# Nanobody changes against a DUF4286 family protein

The target is a DUF4286 family protein from Muribaculaceae.

Target sequence: MILVNTTFLVESGLEGEWTVWAHTVYIPTAVSAGYRHPLLMRVFSQEDNGGTTYALQIQCDGMPEASDWLDKLQPVLLDEINRRWGQHVLHFTTMMEEVERV

Starting nanobody, numbered sequentially along the chain: QVQLVESGGGSVQAGGSLRLSCAASGVIDLIDVMGWFRQAPGKQREFVAAIRVSGGSTYYADSVKGRFTITRDNAKNTMYLQMDSLKPEDTAVYYCNAVVVDDDDNWYAYWGQGTQVTVSS

A model of the two together, with the target as the first chain:
Amino acid sequence: MILVNTTFLVESGLEGEWTVWAHTVYIPTAVSAGYRHPLLMRVFSQEDNGGTTYALQIQCDGMPEASDWLDKLQPVLLDEINRRWGQHVLHFTTMMEEVERV
Amino acid sequence: QVQLVESGGGSVQAGGSLRLSCAASGVIDLIDVMGWFRQAPGKQREFVAAIRVSGGSTYYADSVKGRFTITRDNAKNTMYLQMDSLKPEDTAVYYCNAVVVDDDDNWYAYWGQGTQVTVSS
Repeated sequence: MILVNTTFLVESGLEGEWTVWAHTVYIPTAVSAGYRHPLLMRVFSQEDNGGTTYALQIQCDGMPEASDWLDKLQPVLLDEINRRWGQHVLHFTTMMEEVERV
Repeated sequence: QVQLVESGGGSVQAGGSLRLSCAASGVIDLIDVMGWFRQAPGKQREFVAAIRVSGGSTYYADSVKGRFTITRDNAKNTMYLQMDSLKPEDTAVYYCNAVVVDDDDNWYAYWGQGTQVTVSS
């Protein structure tokens, strides 16, 4: 199992609009394409970064499915964010492989 | 488990209006989000508008913002897309979409069969 995690650094005041986008565009796009177990998490930090950090995750069966997301669908979604909010919403993606199911 | 039936498509002149409907049936209590996507010939299916069932929050693609309005009638389990100031670029097959979350936190997407919208110059 490959977990694709995208971290979003959302500037103060944009949390409401960004969260609506995540629930109405990002997650439905992923689910409609067959990706599983979307998870939207708030990330706590000891430092005040002038905003809220979110982790938005999807599960893939393996690297082929993860690569399809990163190459084909996610770029369209992230291009929209970049155009709409620019530097006020930053993002980066990490792929993680399940080492052992506990 | 959820069935979606679109209606309201057709042909109209540029500047005209159409109202699409999507009636949902089946296990409708589990629907989290309903929305509209469209696909023009030779293009990928693209997002148009969505409404979250809880709270009624809406989101629109930039290309339709200010011209299209999504609403939902909870009593009828029907979603509507009011399309005003239509342009030839809006010509596409429009698909109703619903995203469901079951009791085991599994996510599913359901689609209607699509309804053709044609906008003439």

Every structure and binding outcome here comes from prediction, and none from measurement.

## V33A

The first candidate applies V33A to the starting design, whose CDR1 valine rests against target P28. Here V33A sharply lowers predicted binding. The model no longer places the nanobody reliably on the target. Alanine is probably too short to cover the nonpolar proline ring, and the starting design remains the current lead.

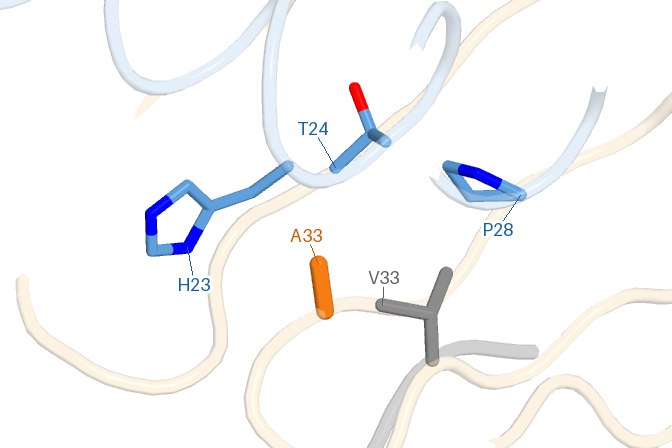
V33A near target H23, T24 and P28, with the old side chain in gray, the new one in orange and target residues in blue. Dashes in these pictures mark polar contacts in a single prediction; some don't hold up in repeat predictions, and the text doesn't count them.

## R52Y

Binder R52, in CDR2, lies against target H23. The R52Y substitution greatly reduces predicted affinity for the target. No dependable binding mode emerges. A rigid aromatic ring may not fit beside the target helix, where a flexible arginine can bend aside.

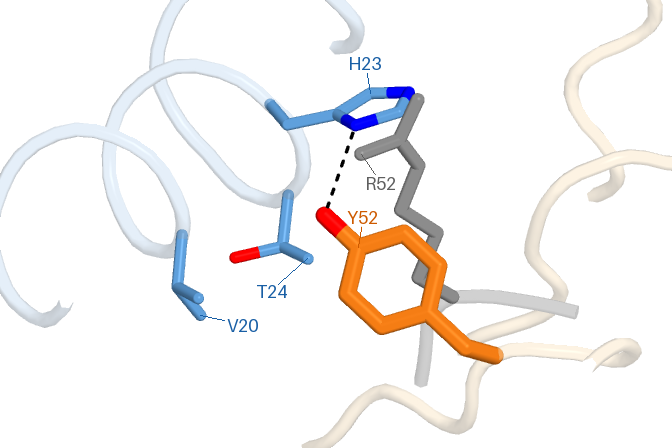
R52Y beside target V20, H23 and T24.

## A109Y

In CDR3, A109 sets its methyl group against target V31 and S32. Carrying A109Y, the modelled complex appears far less stable than the current lead. The position of the nanobody becomes uncertain. An alanine in direct contact suggests a close approach, with little room for tyrosine.

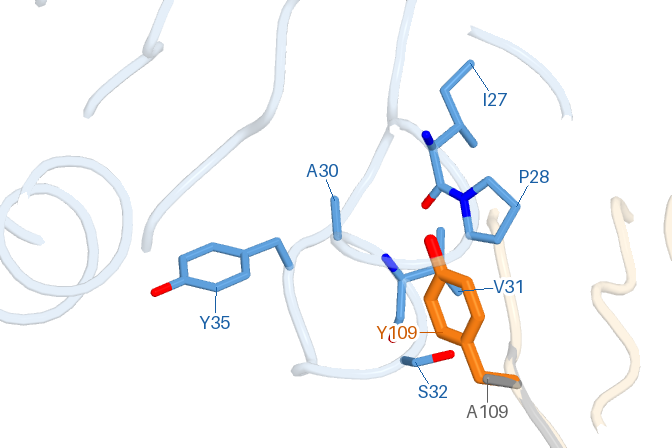
A109Y overlaid on the earlier pose, near target P28, V31 and S32.

## N97Q

Binder N97, also in CDR3, forms a hydrogen bond with target S32. Where N97Q is made, the nanobody's predicted affinity falls steeply. The prediction yields no trustworthy interface. Glutamine retains the amide but extends it by one carbon, which may be too much for the available space.

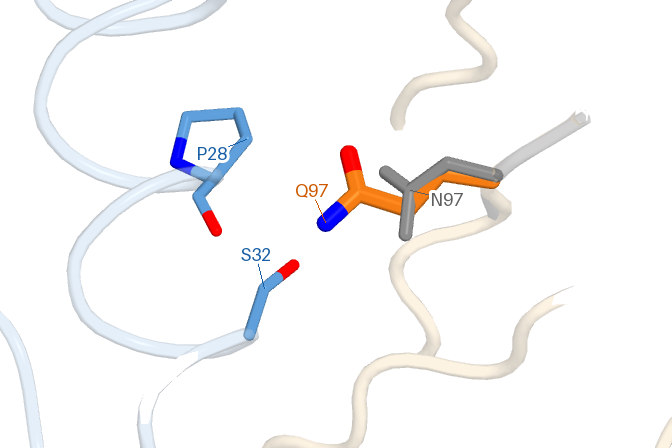
N97Q overlaid on the earlier pose, with target P28 and S32.

## T58S + V100T

This candidate combines T58S, at a CDR2 residue that grazes target V20, with V100T, at a CDR3 residue that has no persistent target contact. Relative to the current lead, the pair strengthens the predicted association with the target.

Binder S58 still only grazes V20, and T100 remains without a stable partner. Elsewhere in CDR3, the backbone of D105 gains a hydrogen bond to target H37. A small adjustment of the loop could account for this, but the local contacts do not explain the gain, and neither change can be credited alone. Both are carried forward in the current lead.

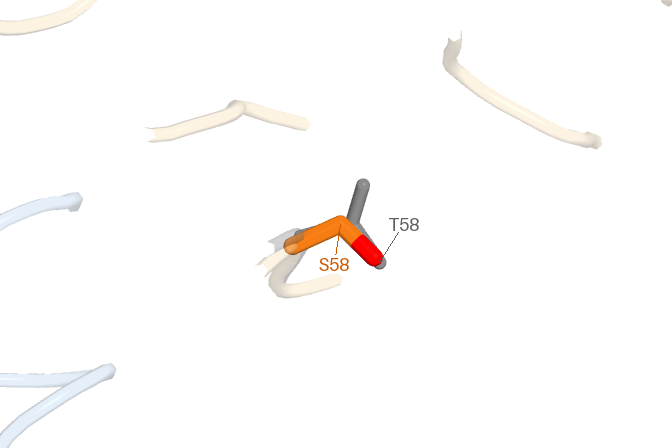
T58S, with no target residue close enough to be drawn.

## A109M

The next change, A109M, returns to the binder alanine that sits against target V31 and S32. Here A109M lowers computed binding by a wide margin. The nanobody has no well-defined placement. Methionine is flexible and nonpolar yet fares poorly, as tyrosine does, so size is the likely limit.

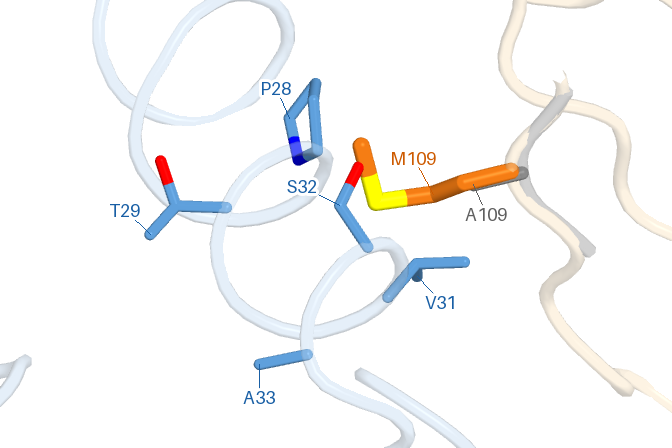
A109M overlaid on the earlier pose, near target P28, V31 and S32.

## S58A + N97D

In the current lead, binder S58 brushes target V20, and binder N97 now makes only marginal contact with target S32. The S58A + N97D substitutions strongly reduce predicted affinity. The resulting structure is too uncertain to assign contacts. Aspartate may place an uncompensated charge in a sheltered spot, although the loss of the S58 hydroxyl could also contribute.

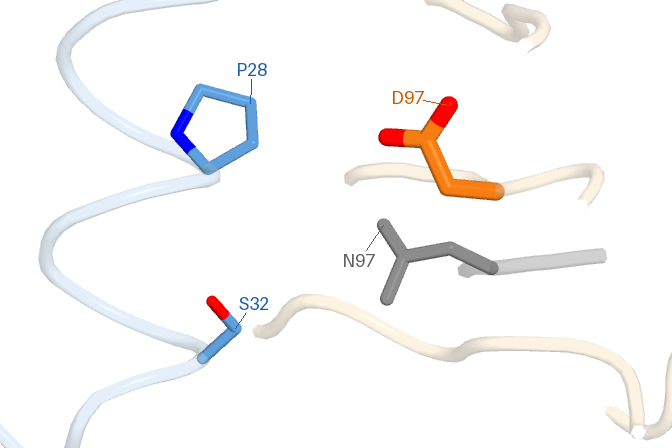
N97D near target P28 and S32.

## V99D

Binder V99, in CDR3, meets the nonpolar side chains of target P28 and V31. Carrying V99D, the predicted complex appears much less stable than the current lead. No credible arrangement of the two proteins is found. A carboxylate here would probably shed water without gaining a polar partner, while giving up the hydrophobic fit of valine.

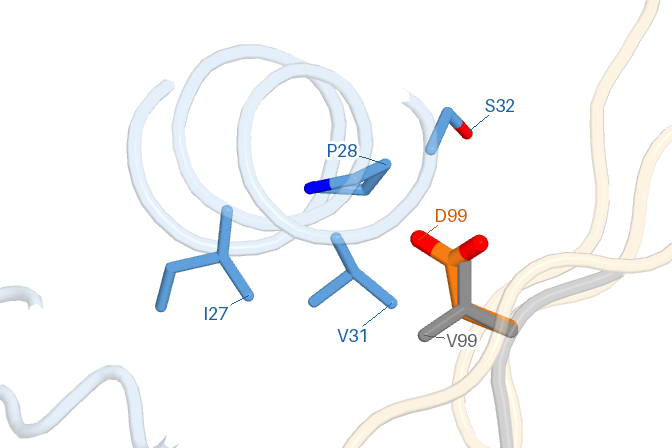
V99D overlaid on the earlier pose, among target I27, P28, V31 and S32.

## W107F

The CDR3 tryptophan W107 covers target I27, V31 and P38. Where W107F is made, modelled affinity drops sharply. The binding mode is left unresolved. Aromatic character alone seems insufficient, and the larger indole may be needed to reach from the helix residues I27 and V31 to the loop residue P38.

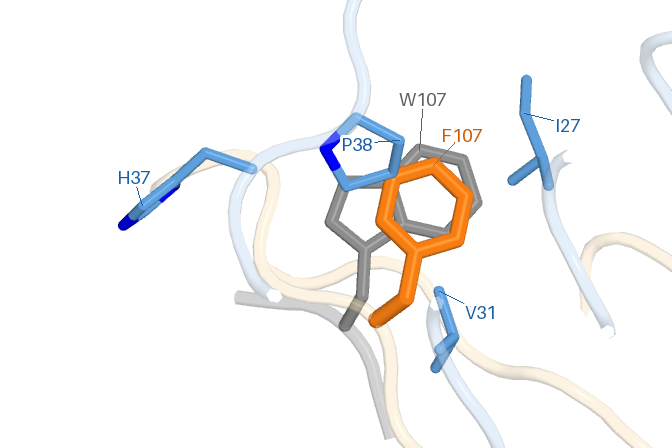
W107F overlaid on the earlier pose, with target I27, V31, H37 and P38.

## S57H + Y108W

Binder S57, in CDR2, contacts target V20, while Y108, in CDR3, lies just within reach of target V31. Relative to the current lead, S57H + Y108W greatly weakens the predicted association. The model does not settle on an interface. Both changes add bulk, so crowding is plausible at either site, but their effects cannot be separated.

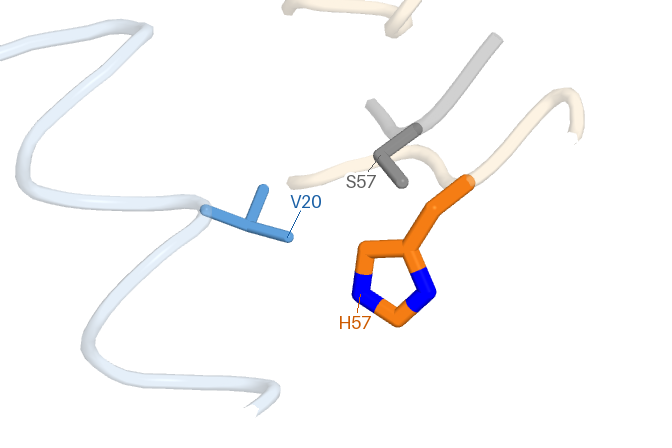
S57H next to target V20.

## S57V + Y108I

This candidate places branched aliphatic residues at the same binder positions, replacing the serine on target V20 and the tyrosine at the fringe of target V31. Here S57V + Y108I lowers predicted binding substantially.

Binder V57 keeps the contact with V20, and I108 remains peripheral to V31, but the hydrogen bond from the binder's D105 backbone to target H37 disappears. Replacing Y108 may disturb the shape of CDR3, although the contacts do not establish which change is responsible.

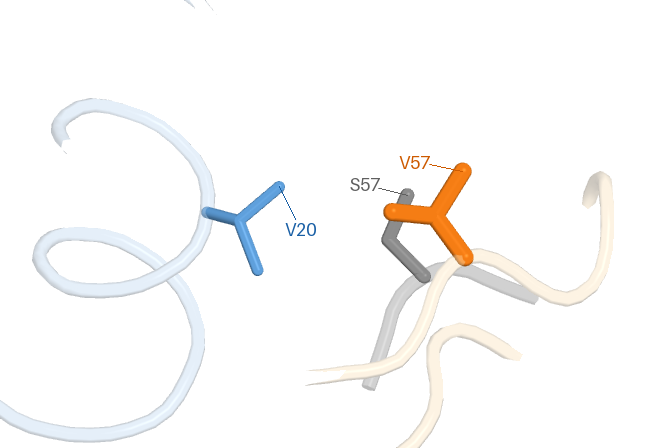
S57V next to target V20.

## V99M

V99M puts a longer nonpolar residue in place of the binder valine on target P28 and V31. The V99M substitution markedly reduces computed affinity for the target. The nanobody cannot be positioned with confidence. Together with V99D, this suggests that the site requires a compact shape as well as hydrophobicity.

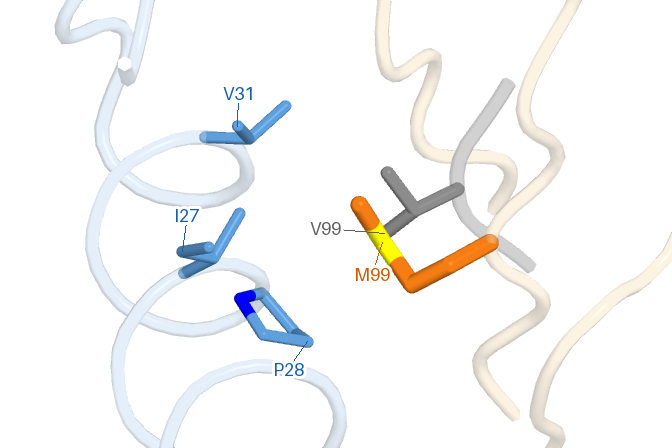
V99M among target I27, P28 and V31.

## R52L + V99Y

These changes replace binder R52, which lies on target H23, and binder V99, which lies on target P28 and V31. Carrying R52L + V99Y, the modelled complex appears far less stable than the current lead. No reliable contacts can be read from it. A bulky tyrosine would fit the pattern of poor tolerance at position 99, but the effect of leucine at 52 is not isolated.

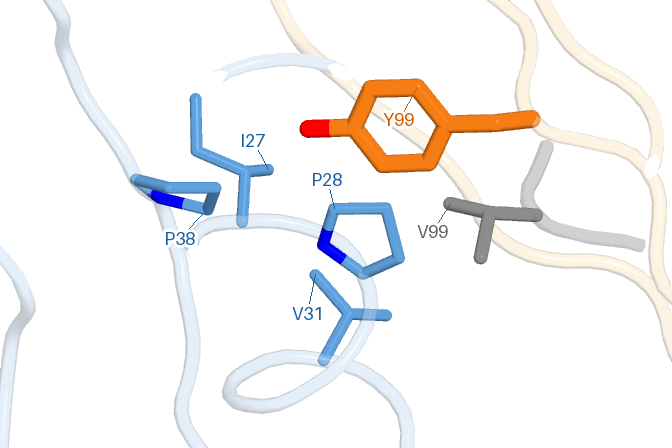
V99Y among target I27, P28, V31 and P38.

## D105F

Binder D105 hydrogen-bonds to target H37 through both its backbone and its side chain. Where D105F is made, predicted affinity slips. F105 retains only a glancing contact with H37, and the hydrogen bonds are lost. Phenylalanine cannot replace the carboxylate as an acceptor, and without that anchor the backbone may move out of range.

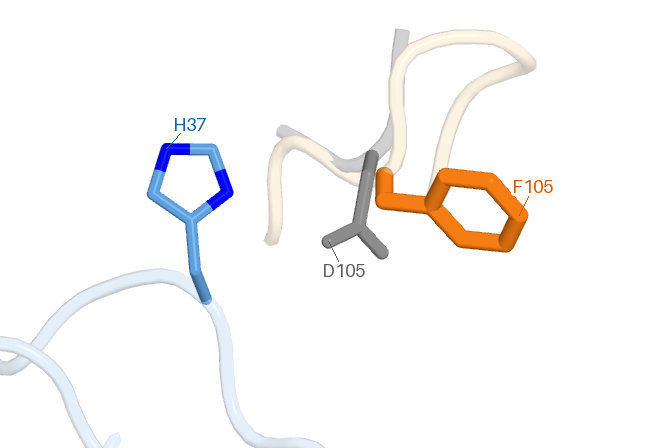
D105F beside target H37.

## Y59A + N97E

Binder Y59, in CDR2, lies against target V20, W21, V25 and R84 and hydrogen-bonds to target E80 and R84. Binder N97 only skims target S32. Relative to the current lead, Y59A + N97E severely weakens the predicted association.

The placement of the nanobody is again unreliable. Alanine removes both the ring and the hydroxyl of a well-connected residue, while glutamate adds length and charge where glutamine already fares poorly. Either change could suffice.

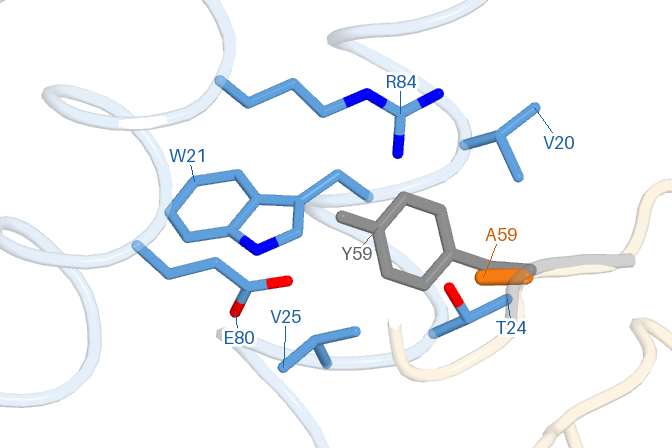
Y59A overlaid on the earlier pose, near target V20, W21, V25, E80 and R84.

## R52T

R52T replaces the long, positively charged binder side chain on target H23 with a short, neutral one. Here R52T raises predicted binding.

Binder T52 keeps the contact with H23, and binder D32, in CDR1, now both rests against that histidine and hydrogen-bonds to it. The smaller residue probably opens access for D32, which would also explain why tyrosine offers no such benefit. R52T joins T58S and V100T in the current lead.

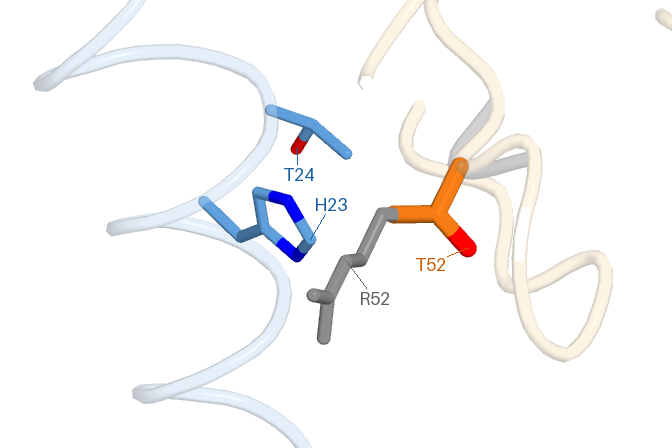
R52T beside target H23 and T24.

## D32E + V33I

In the current lead, binder D32 contacts and hydrogen-bonds to target H23, and binder V33 sits against target H23, T24 and P28. The D32E + V33I substitutions greatly reduce predicted affinity. The model offers no dependable interface. Each change preserves the chemistry but adds a carbon, suggesting a tight fit for CDR1, though either or both may be responsible.

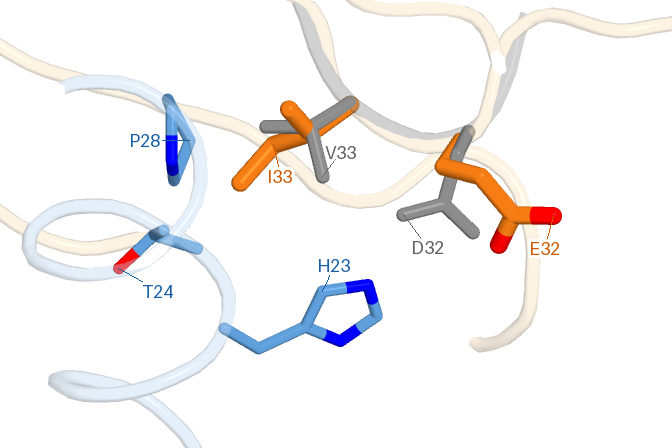
D32E + V33I overlaid on the earlier pose, with target H23, T24 and P28.

## D105G

D105G removes the side chain of the binder aspartate whose backbone and carboxylate both bond to target H37. Carrying D105G, the computed complex appears less stable than the current lead. G105 makes only slight contact with H37 and keeps no hydrogen bond to it. Because glycine and phenylalanine give similar results, the missing carboxylate is a likelier cause than size.

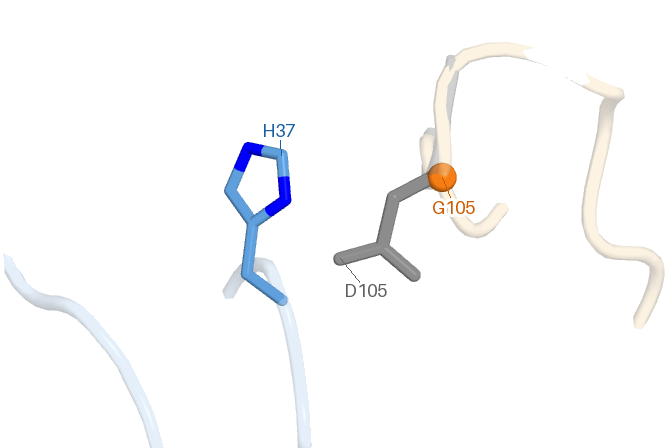
D105G beside target H37.

## D32H

D32H exchanges the binder aspartate that touches and hydrogen-bonds to target H23 for a histidine. Where D32H is made, predicted affinity falls steeply.

The nanobody shifts, and its H32 contacts target T24 instead. Binder V33 and A50 both lose target T24, and framework F47 moves from target V25 to L73. Framework F37 picks up target S32 and A33. The bulkier imidazole apparently cannot reproduce the pairing with H23, and the new framework contacts do not seem to compensate.

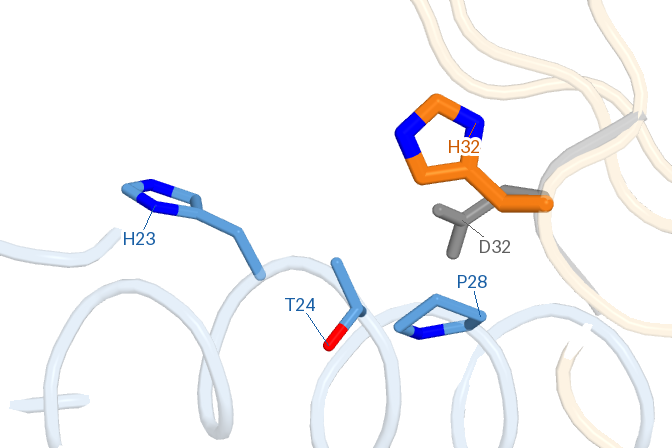
D32H with the earlier binder overlaid on the new pose, near target H23, T24 and P28.

## The final design and what the target favors

The best design carries R52T + T58S + V100T. It is predicted to bind far better than the starting nanobody, and its interface is modelled with confidence.

Final sequence: QVQLVESGGGSVQAGGSLRLSCAASGVIDLIDVMGWFRQAPGKQREFVAAITVSGGSSYYADSVKGRFTITRDNAKNTMYLQMDSLKPEDTAVYYCNAVTVDDDDNWYAYWGQGTQVTVSS

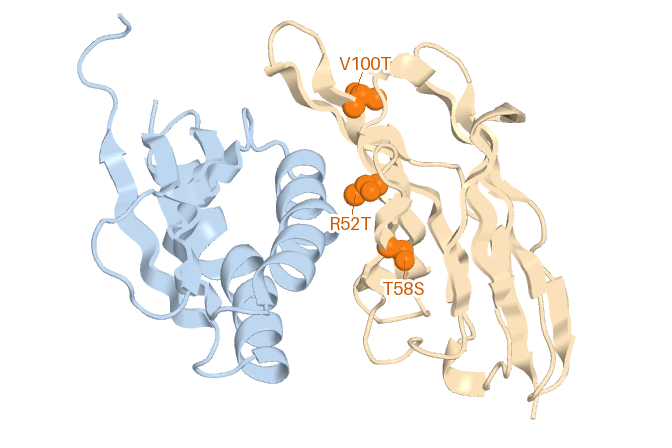
The whole final complex, with the target in pale blue, the binder in pale orange and side chains that differ from the start as orange spheres.

The predictions favor a closely fitted nonpolar surface along the target helix that runs through V20 to S32. On the binder, this means valines at 33 and 99 around target P28, a small alanine at 109 against target V31 and S32, and a full tryptophan at 107 spanning target I27, V31 and P38. Binder F47, A50 and W111 add contacts with target V25, T24 and S32, respectively, but are not varied.

Polar contacts flank this surface. The predictions favor aspartate at binder position 32 for target H23, with a short threonine at 52 nearby, and aspartate at 105 for target H37. Binder Y59 supplies a ring for target W21 and V25 and hydrogen bonds to target E80 and R84. Its importance, like that of serine at 57, is inferred from contacts and paired changes only. S58 and T100 are likewise supported only as a pair.

The changes to avoid, according to these predictions, are added bulk at binder positions 32, 99 and 109, tyrosine at 52, charge at 99, lengthening N97, shrinking V33 or W107, and removing the carboxylate at 105.